The starting design is a 63-residue minibinder whose two helices lie against a single-stranded DNA-binding protein from Bacteroidia. A structure prediction model supplies every structure and outcome described here; none is measured.

Target: MSVNKVILIGNVGQDPRVKYFDTGSAVATFPLATTDRGYTLANGTQIPERTEWHNIVASNRLAEIVDKYVHKGDKLYLEGKIRTRSYSDQSGAMRYITEIFVDNMEMLSPKGANTGAGAPQPSATQAQQPQQMQQPQQPQQQAQPSQAQPIQDNPADDLPF

Starting binder: SALEAFEAAYAEFMGTFQEIFEELGDQLSDEEKDELMDAYMDVYLEMLYTLLLLEAAEEAEES

The predicted pose of the binder on its target:
């Protein structure tokens, strides 16, 4: 028994490309970027930020989800498997290409954040009230209106117990 | 086999693109890099699609 498992969280580097087979299943591919932050060592040496690009491949139902919901800039959580292919370049040196075939994916960007909401900040004056407070108990906002929620319920006869 | 020959061509395409980015990356603006990557993705998808078809055909033959 062997294990081939990759876990990544990163940002989509280009809009995905998706193509459908005659059977109706699909394949999608896009680059995912993961970034190690830069830092400075105790002796003053600066280590720069590094970005690693991953070739992501999704199939079938995941490819359909990618086609509909994944866009450049989105943040994703991915689990998958590595496949590495080799070739000789024109100079005769061996080179290797690694692809990540996705088994599971979660979208970490809010759905409207990249397309409808825009940056919440440009005029933060009002965009900021999500409020947070209203949540949640629903009652909220109805908040003002929700304060008029007399629940009547009829729980079965008013048993005292 | 046809699958093996195509796999080699596919890997060579991918590696050639990486070499171009490594050699020219310092000379390209961020916009130029983005456009080059965008064009590359279209070709990459077509090659990946063909590879997957050939893999499926070989698996069916083995079963």
């Amino acid at each position: 028994m062997s294990v081939n498992k990759v876990i990544l969280i990163g940002n989509v580097g280009q809009d995905p490309r998706v193509k459908y087979f005659d059977t109706g299943s699909a394949v999608a591919t896009f680059p995912l970027a993961t970034t190690d932050r830069g830092y400075t060592l105790a002796n003053g040496t600066q280590i720069p930020e590094r970005t690693e690009w991953h070739n992501i491949v999704a199939s079938n139902r995941l490819a359909e989800i990618v086609d509909k919901y994944v866009h450049k800039g989105d943040k994703l959580y991915l689990e998958g498997k590595i496949r590495t292919r080799s070739y000789s370049d024109q100079s005769g040196a061996m080179r290797y290409i690694t692809e990540i075939f996705v088994d599971n994916m979660e979208m970490l960007s809010p759905k409207g954040a990249n397309t409808g909401a825009g940056a919440p900040q440009p005029s933060a004056t009002q965009a900021q009230q999500p409020q947070q407070m209203q949540q949640p108990q629903q009652p909220q906002q109805q908040a003002q209106p929700s304060q008029a929620q007399p629940i009547q319920d009829n729980p079965a006869d008013d048993l005292p117990f | 086999s046809a699958l093996e020959a195509f796999e080699a061509a596919y890997a060579e395409f991918m590696g050639t693109f990486q070499e171009i980015f490594e050699e020219l990356g310092d000379q390209l603006s961020d916009e130029e890099k983005d456009e080059l990557m965008d064009a590359y993705m279209d070709v990459y998808l077509e090659m990946l699609y063909t590879l997957l078809l050939l893999e499926a055909a070989e698996e069916a033959e083995e079963s």

Helix 1 rests on the target's Arg85, Tyr87, Arg95 and Ile97. Helix 2 crosses the target's strands, laying hydrophobic side chains on Phe21, Val27, Thr29 and Pro31 and pairing acidic ones with Arg17, Lys19 and Lys72. All mutations are in the binder, each set made on the incumbent, the best design so far.

## Candidate 1

Predicted affinity after p.Glu12Lys, p.Asp38Met and p.Leu52Gln stands level with that of the incumbent, which stays. Binder Lys12 still lies on target Tyr87, and binder Gln52 on target Phe21 and Val27. Binder Met38 gives up its bonds to target Arg17 and touches target Gln14 instead, suggesting that this salt bridge is dispensable.

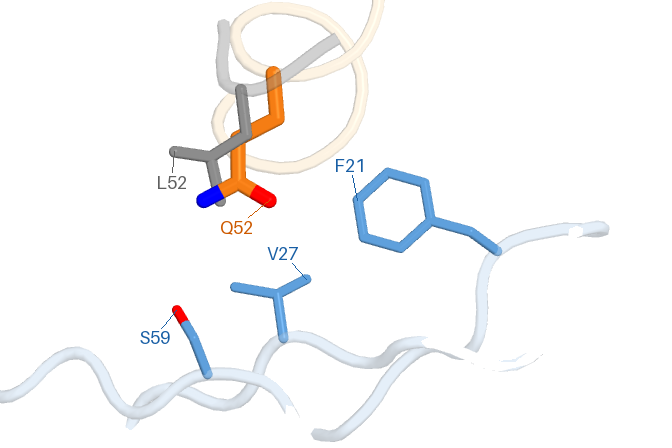
The p.Leu52Gln site beside target Phe21 and Val27, with the old side chain gray, the new one orange and target residues blue. The close-ups each come from a single predicted structure, whose polar contacts are dashed; the text counts only contacts that most of the models share.

## Candidate 2

With p.Ala11Val and p.Asp38Ser installed, the binder is predicted to be superior, and both carry forward. Binder Ala11 met only target Tyr87; the branched valine also reaches Arg85, Ser86 and Arg95 through Ile97, plausibly filling spare room. Binder Ser38 hydrogen-bonds to target Arg17 without needing a charge. Either mutation could supply the gain.

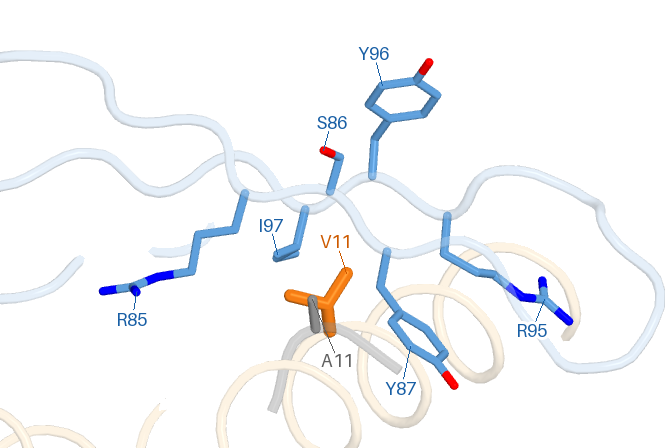
The p.Ala11Val site among target Arg85, Tyr87, Arg95 and Ile97.

## Candidate 3

Together, p.Phe21Tyr and p.Tyr44His are expected to improve binding, and they join the incumbent. Binder position 21 has no lasting target contact before or after. The smaller binder His44 stays on target Thr29 but loses the tyrosine's contact with Asn55 and its hydrogen bond to Glu99. These contacts do not explain the improvement.

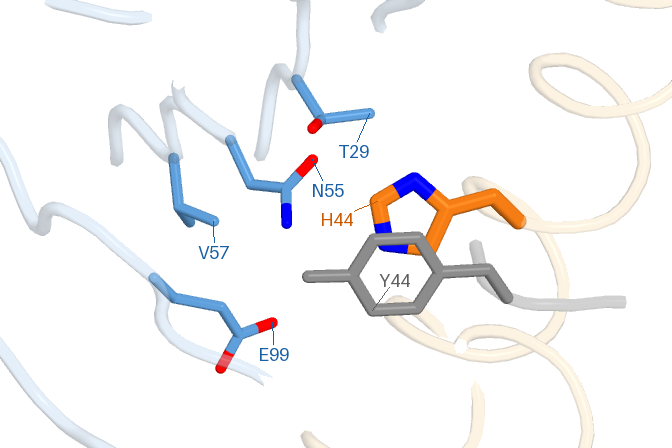
The p.Tyr44His site with target Thr29, Asn55 and Glu99.

## Candidate 4

The p.Gln18Arg and p.Leu45Ile substitutions greatly enhance predicted affinity, and both are kept. Binder Gln18 only grazed target Ile97. The long, positive arginine forms a salt bridge with target Glu52, lies against Trp53 and hydrogen-bonds to its backbone. Binder Ile45 keeps the leucine's partners, while binder Met41 and Leu48 settle onto target Thr29. Both the new anchor and closer packing may contribute.

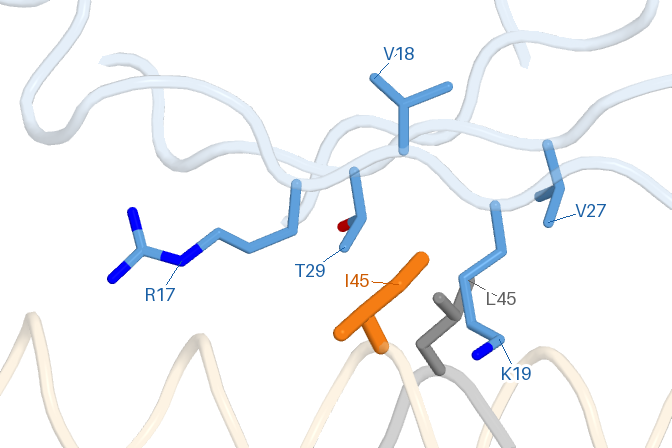
The p.Leu45Ile site against target Arg17, Val18, Lys19 and Thr29.

## Candidate 5

In the model, p.Val11Asp in helix 1 and p.Asp34Ser in helix 2 leave binding about as it is, so neither is kept. The pose shifts, and binder Asp11 trades the valine's broad packing for a salt bridge with target Arg85, which may compensate. Binder Ser34 still hydrogen-bonds to target Gln14 and holds Lys72 by a hydrogen bond instead of a salt bridge.

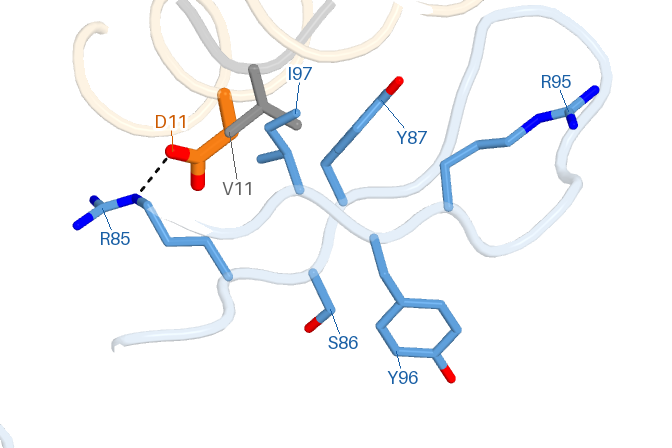
The p.Val11Asp site with target Arg85, Tyr87 and Arg95.

## Candidate 6

For p.Gly15Asn, p.Phe17Trp and p.Tyr21Phe, the computed call is no real difference, and the incumbent stays. Binder Asn15 lies on target Arg95 and hydrogen-bonds to the Tyr96 backbone, where glycine offered almost nothing. Binder positions 17, 18 and 21 all lose target Trp53, so gains and losses may cancel.

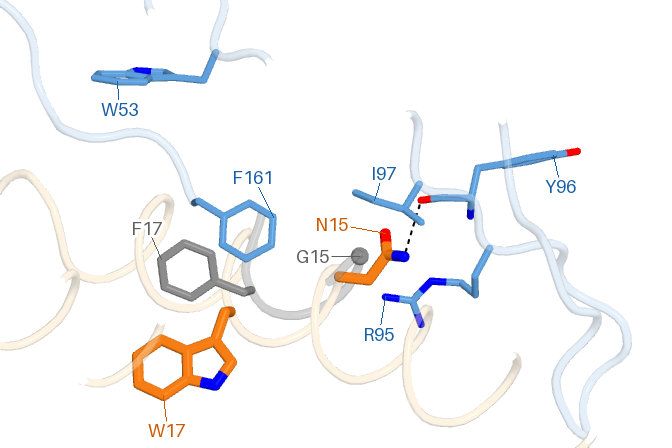
The p.Gly15Asn and p.Phe17Trp sites with target Trp53, Arg95 and Tyr96.

## Candidate 7

Predicted affinity after p.Arg18Phe and p.Tyr49Phe falls below that of the incumbent, and both are dropped. Binder Phe18 still touches target Trp53 but can form neither the backbone hydrogen bond nor the salt bridge to Glu52. Binder Phe49 retains target Lys19 and Phe21 and adds Tyr20, making the arginine's removal the likelier cause.

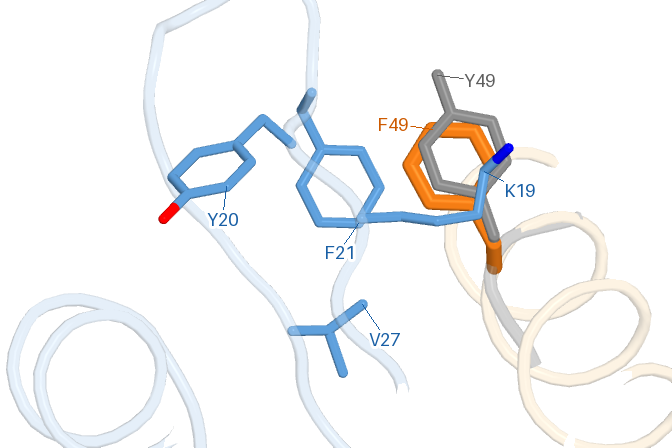
The p.Tyr49Phe site beside target Lys19, Tyr20 and Phe21.

## Candidate 8

With p.Ala8Met and p.Asp34Trp installed, the binder is predicted to be inferior, and the incumbent holds. Binder Met8 only brushes target Tyr87, where alanine sat snugly. Binder Trp34 keeps a hydrogen bond to target Gln14 but loses Lys72, which both aspartate and serine engage. Either site may prefer a small side chain.

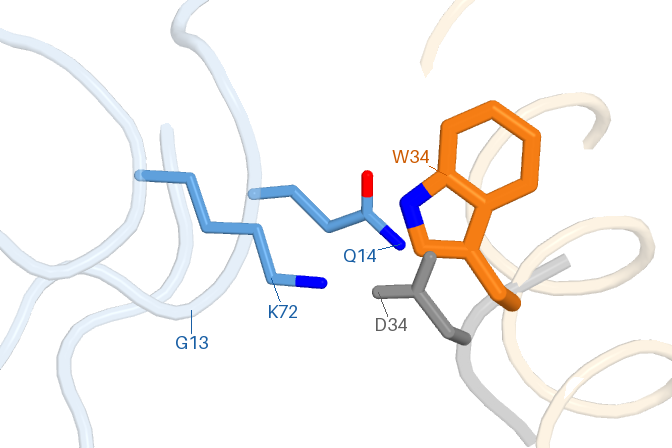
The p.Asp34Trp site near target Gly13, Gln14 and Lys72.

## Candidate 9

The pairing of p.Asp42Glu with p.Leu48Gln is expected to weaken binding sharply and is discarded. The pose moves, although binder Glu42 preserves the salt bridge to target Arg17. Binder Gln48 leaves target Val27 and hydrogen-bonds to Glu99. A polar amide probably suits the largely hydrophobic patch of target Val27, Thr29 and Val57 less well than leucine.

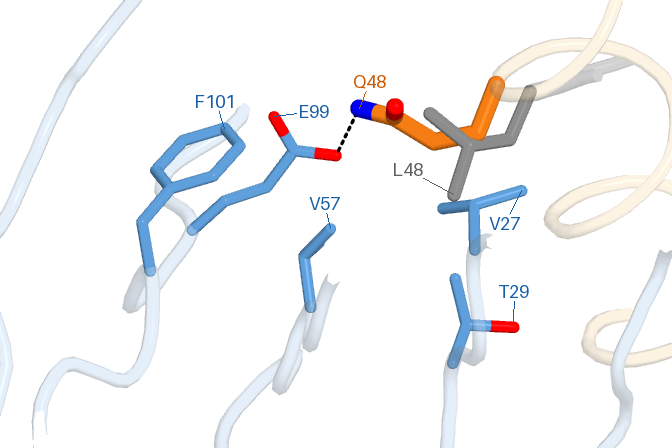
The p.Leu48Gln site with target Val27, Thr29, Val57 and Glu99.

## Candidate 10

The p.Arg18Pro and p.Tyr49Met substitutions reduce predicted affinity and are not retained. Binder Met49 keeps the tyrosine's partners, target Lys19 and Phe21. Binder Pro18 loses target Glu52 and Trp53 altogether and, lacking a backbone amide hydrogen, may disturb helix 1. Position 18 is again the likelier cause, though position 49 has changed alongside it both times.

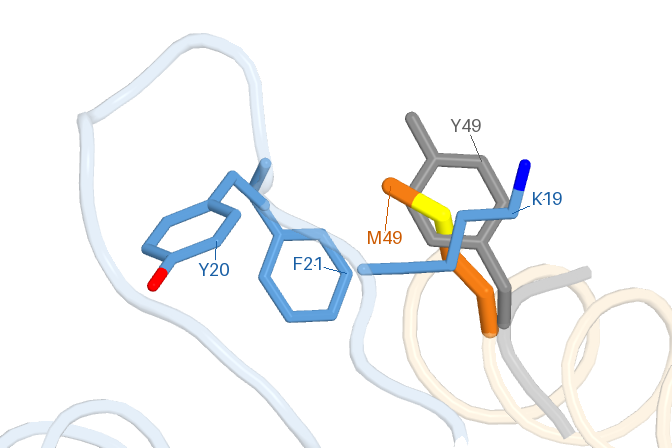
The p.Tyr49Met site beside target Lys19, Tyr20 and Phe21.

## Candidate 11

In helix 2, p.Ile45Phe and p.Leu52Thr greatly weaken modelled binding, so the incumbent stays. Binder Phe45 loses target Thr29, perhaps because its ring fits poorly where an aliphatic chain lay. Binder Thr52 keeps target Phe21 but loses Val27 and Phe161. Glutamine at this position still reached Val27, so length may matter more than polarity.

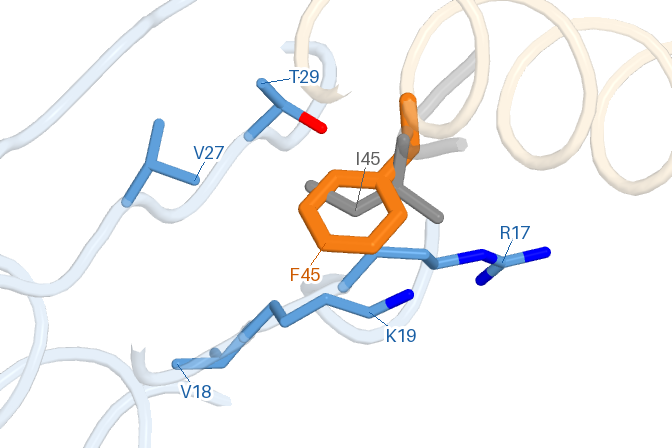
The p.Ile45Phe site against target Arg17, Val18, Lys19 and Thr29.

## Candidate 12

For p.Val11Asp and p.His44Glu, the computed call is much worse, and neither is kept. Binder Glu44 gains a salt bridge to target Arg85 but sits near the like charge of Glu99. The pose shifts, leaving binder Asp11 with only glancing contacts, and binder Glu7 and Tyr10 lose contacts with target Arg85 and Glu99, respectively. Since Asp11 was tolerated in candidate 5, repulsion at position 44 is the stronger suspect.

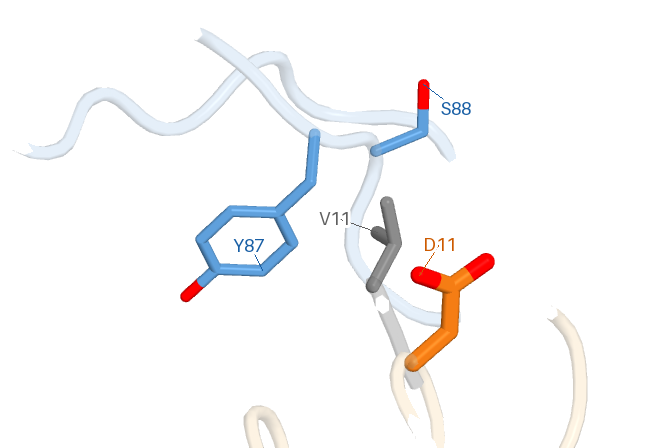
The p.Val11Asp site near target Tyr87 and Ser88, with the old binder laid onto the new pose.

## Candidate 13

Predicted affinity after p.Glu7Ala and p.Asp42Pro stands below that of the incumbent, which remains. Binder Ala7 loses the salt bridge to target Arg85, and binder Pro42 merely touches target Arg17 where aspartate paired with it. Binder Ser38 also loses its hydrogen bonds to that arginine, possibly because proline distorts helix 2.

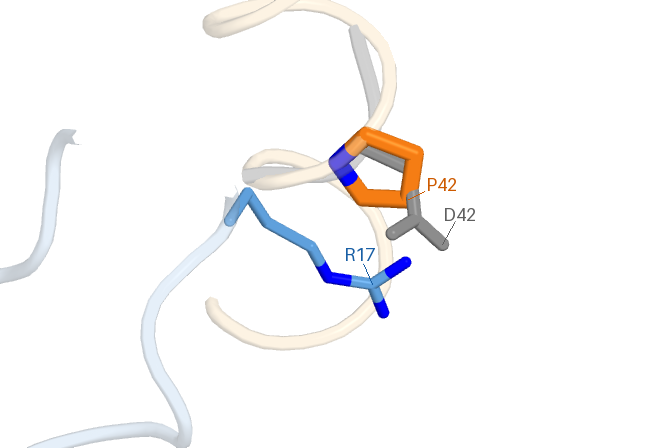
The p.Asp42Pro site beside target Arg17.

## Candidate 14

With p.Phe17Gln and p.Glu19Pro installed, the binder is predicted to be inferior, so both are set aside. Binder Gln17 and its neighbour Arg18 come away from target Trp53, while binder Pro19 loses the salt bridge to target Arg95. Candidate 6 tolerated similar losses at Trp53, which points toward the proline without isolating it.

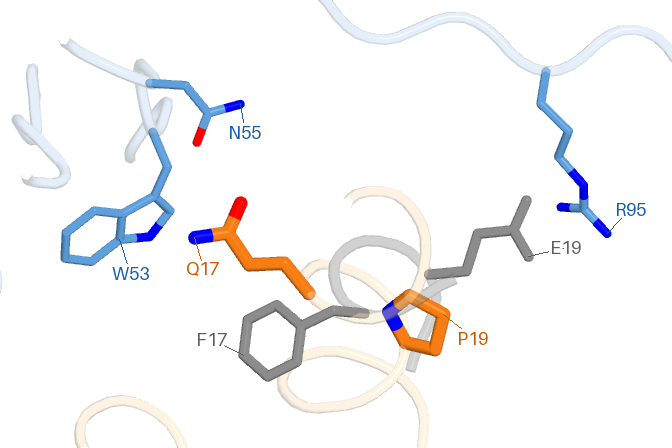
The p.Phe17Gln and p.Glu19Pro sites with target Trp53, Asn55 and Arg95.

## Candidate 15

Combining p.Glu7Gln with p.Glu19Asp is expected to leave binding roughly unchanged, and the incumbent stays. Binder Gln7 holds target Arg85 by a hydrogen bond, and binder Asp19 keeps the salt bridge to target Arg95. Binder Phe17 and Arg18 again lose target Trp53. Set against the previous two candidates, this suggests value in keeping polar partners for both target arginines.

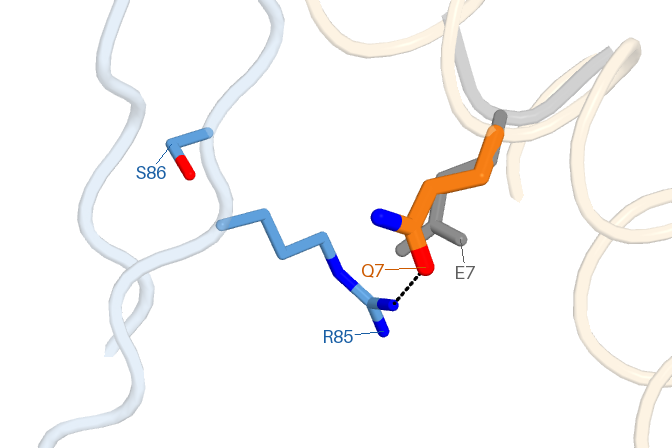
The p.Glu7Gln site with target Arg85 and Ser86.

## Candidate 16

The p.Met14Asn, p.Gly15Ala and p.Leu53Glu substitutions enhance predicted affinity, and all carry forward. Binder Asn14 keeps target Ile97 but loses Asn55, and binder Glu53 stays on target Phe21. Binder Ala15 now rests on target Arg95, which also gains a salt bridge from binder Glu12. Alanine favors a helix more than glycine does and may steady this region, but the three effects cannot be separated.

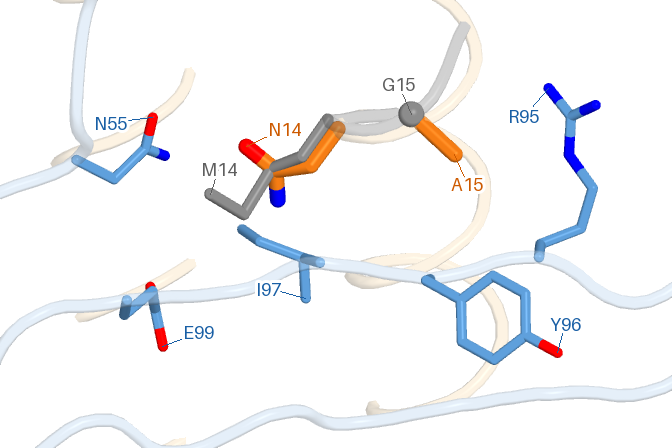
The p.Met14Asn and p.Gly15Ala sites with target Asn55, Arg95 and Ile97.

## What the target wants

Candidate 16 is the best design overall, with a confidently modelled interface and predicted binding far better than the starting design's. It carries p.Ala11Val, p.Met14Asn, p.Gly15Ala, p.Gln18Arg, p.Phe21Tyr, p.Asp38Ser, p.Tyr44His, p.Leu45Ile and p.Leu53Glu.

Final binder: SALEAFEAAYVEFNATFREIYEELGDQLSDEEKDELMSAYMDVHIEMLYTLLELEAAEEAEES

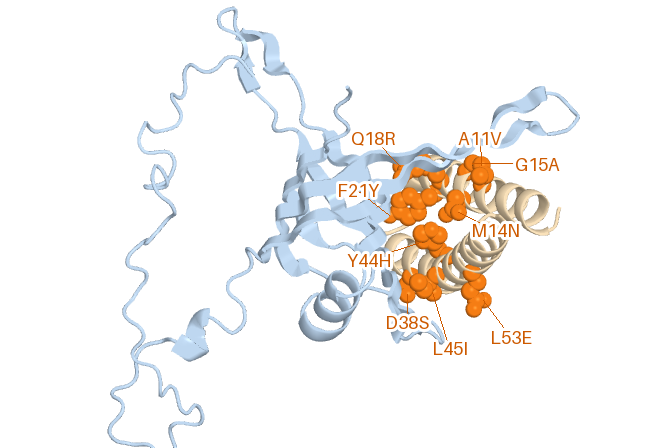
The final complex, with the target pale blue, the binder pale orange and side chains that differ from the start as orange spheres.

Every candidate changes several residues, so preferences at single positions are inferences. On helix 2, the predictions favor aliphatic side chains at binder positions 45 and 48 over target Thr29 and its neighbours, with Met41 alongside and histidine at 44. Binder position 52 appears to need enough length to reach target Val27. Small polar residues suit binder 34, facing target Gln14 and Lys72, and binder 38, facing target Arg17.

On helix 1, they favor valine at binder position 11, among target Arg85, Tyr87 and Arg95, with alanines at 8 and 15. Arginine is preferred at binder 18, near target Glu52 and Trp53, although its Trp53 contacts can lapse without a net predicted cost. Acids at binder 7, 19 and 42 complement target Arg85, Arg95 and Arg17, respectively, and glutamine can serve at 7.

The predictions disfavor designs with proline in either helix, bulky rings at binder 34 or 45, a polar side chain at 48, or an acid at 44 beside target Glu99.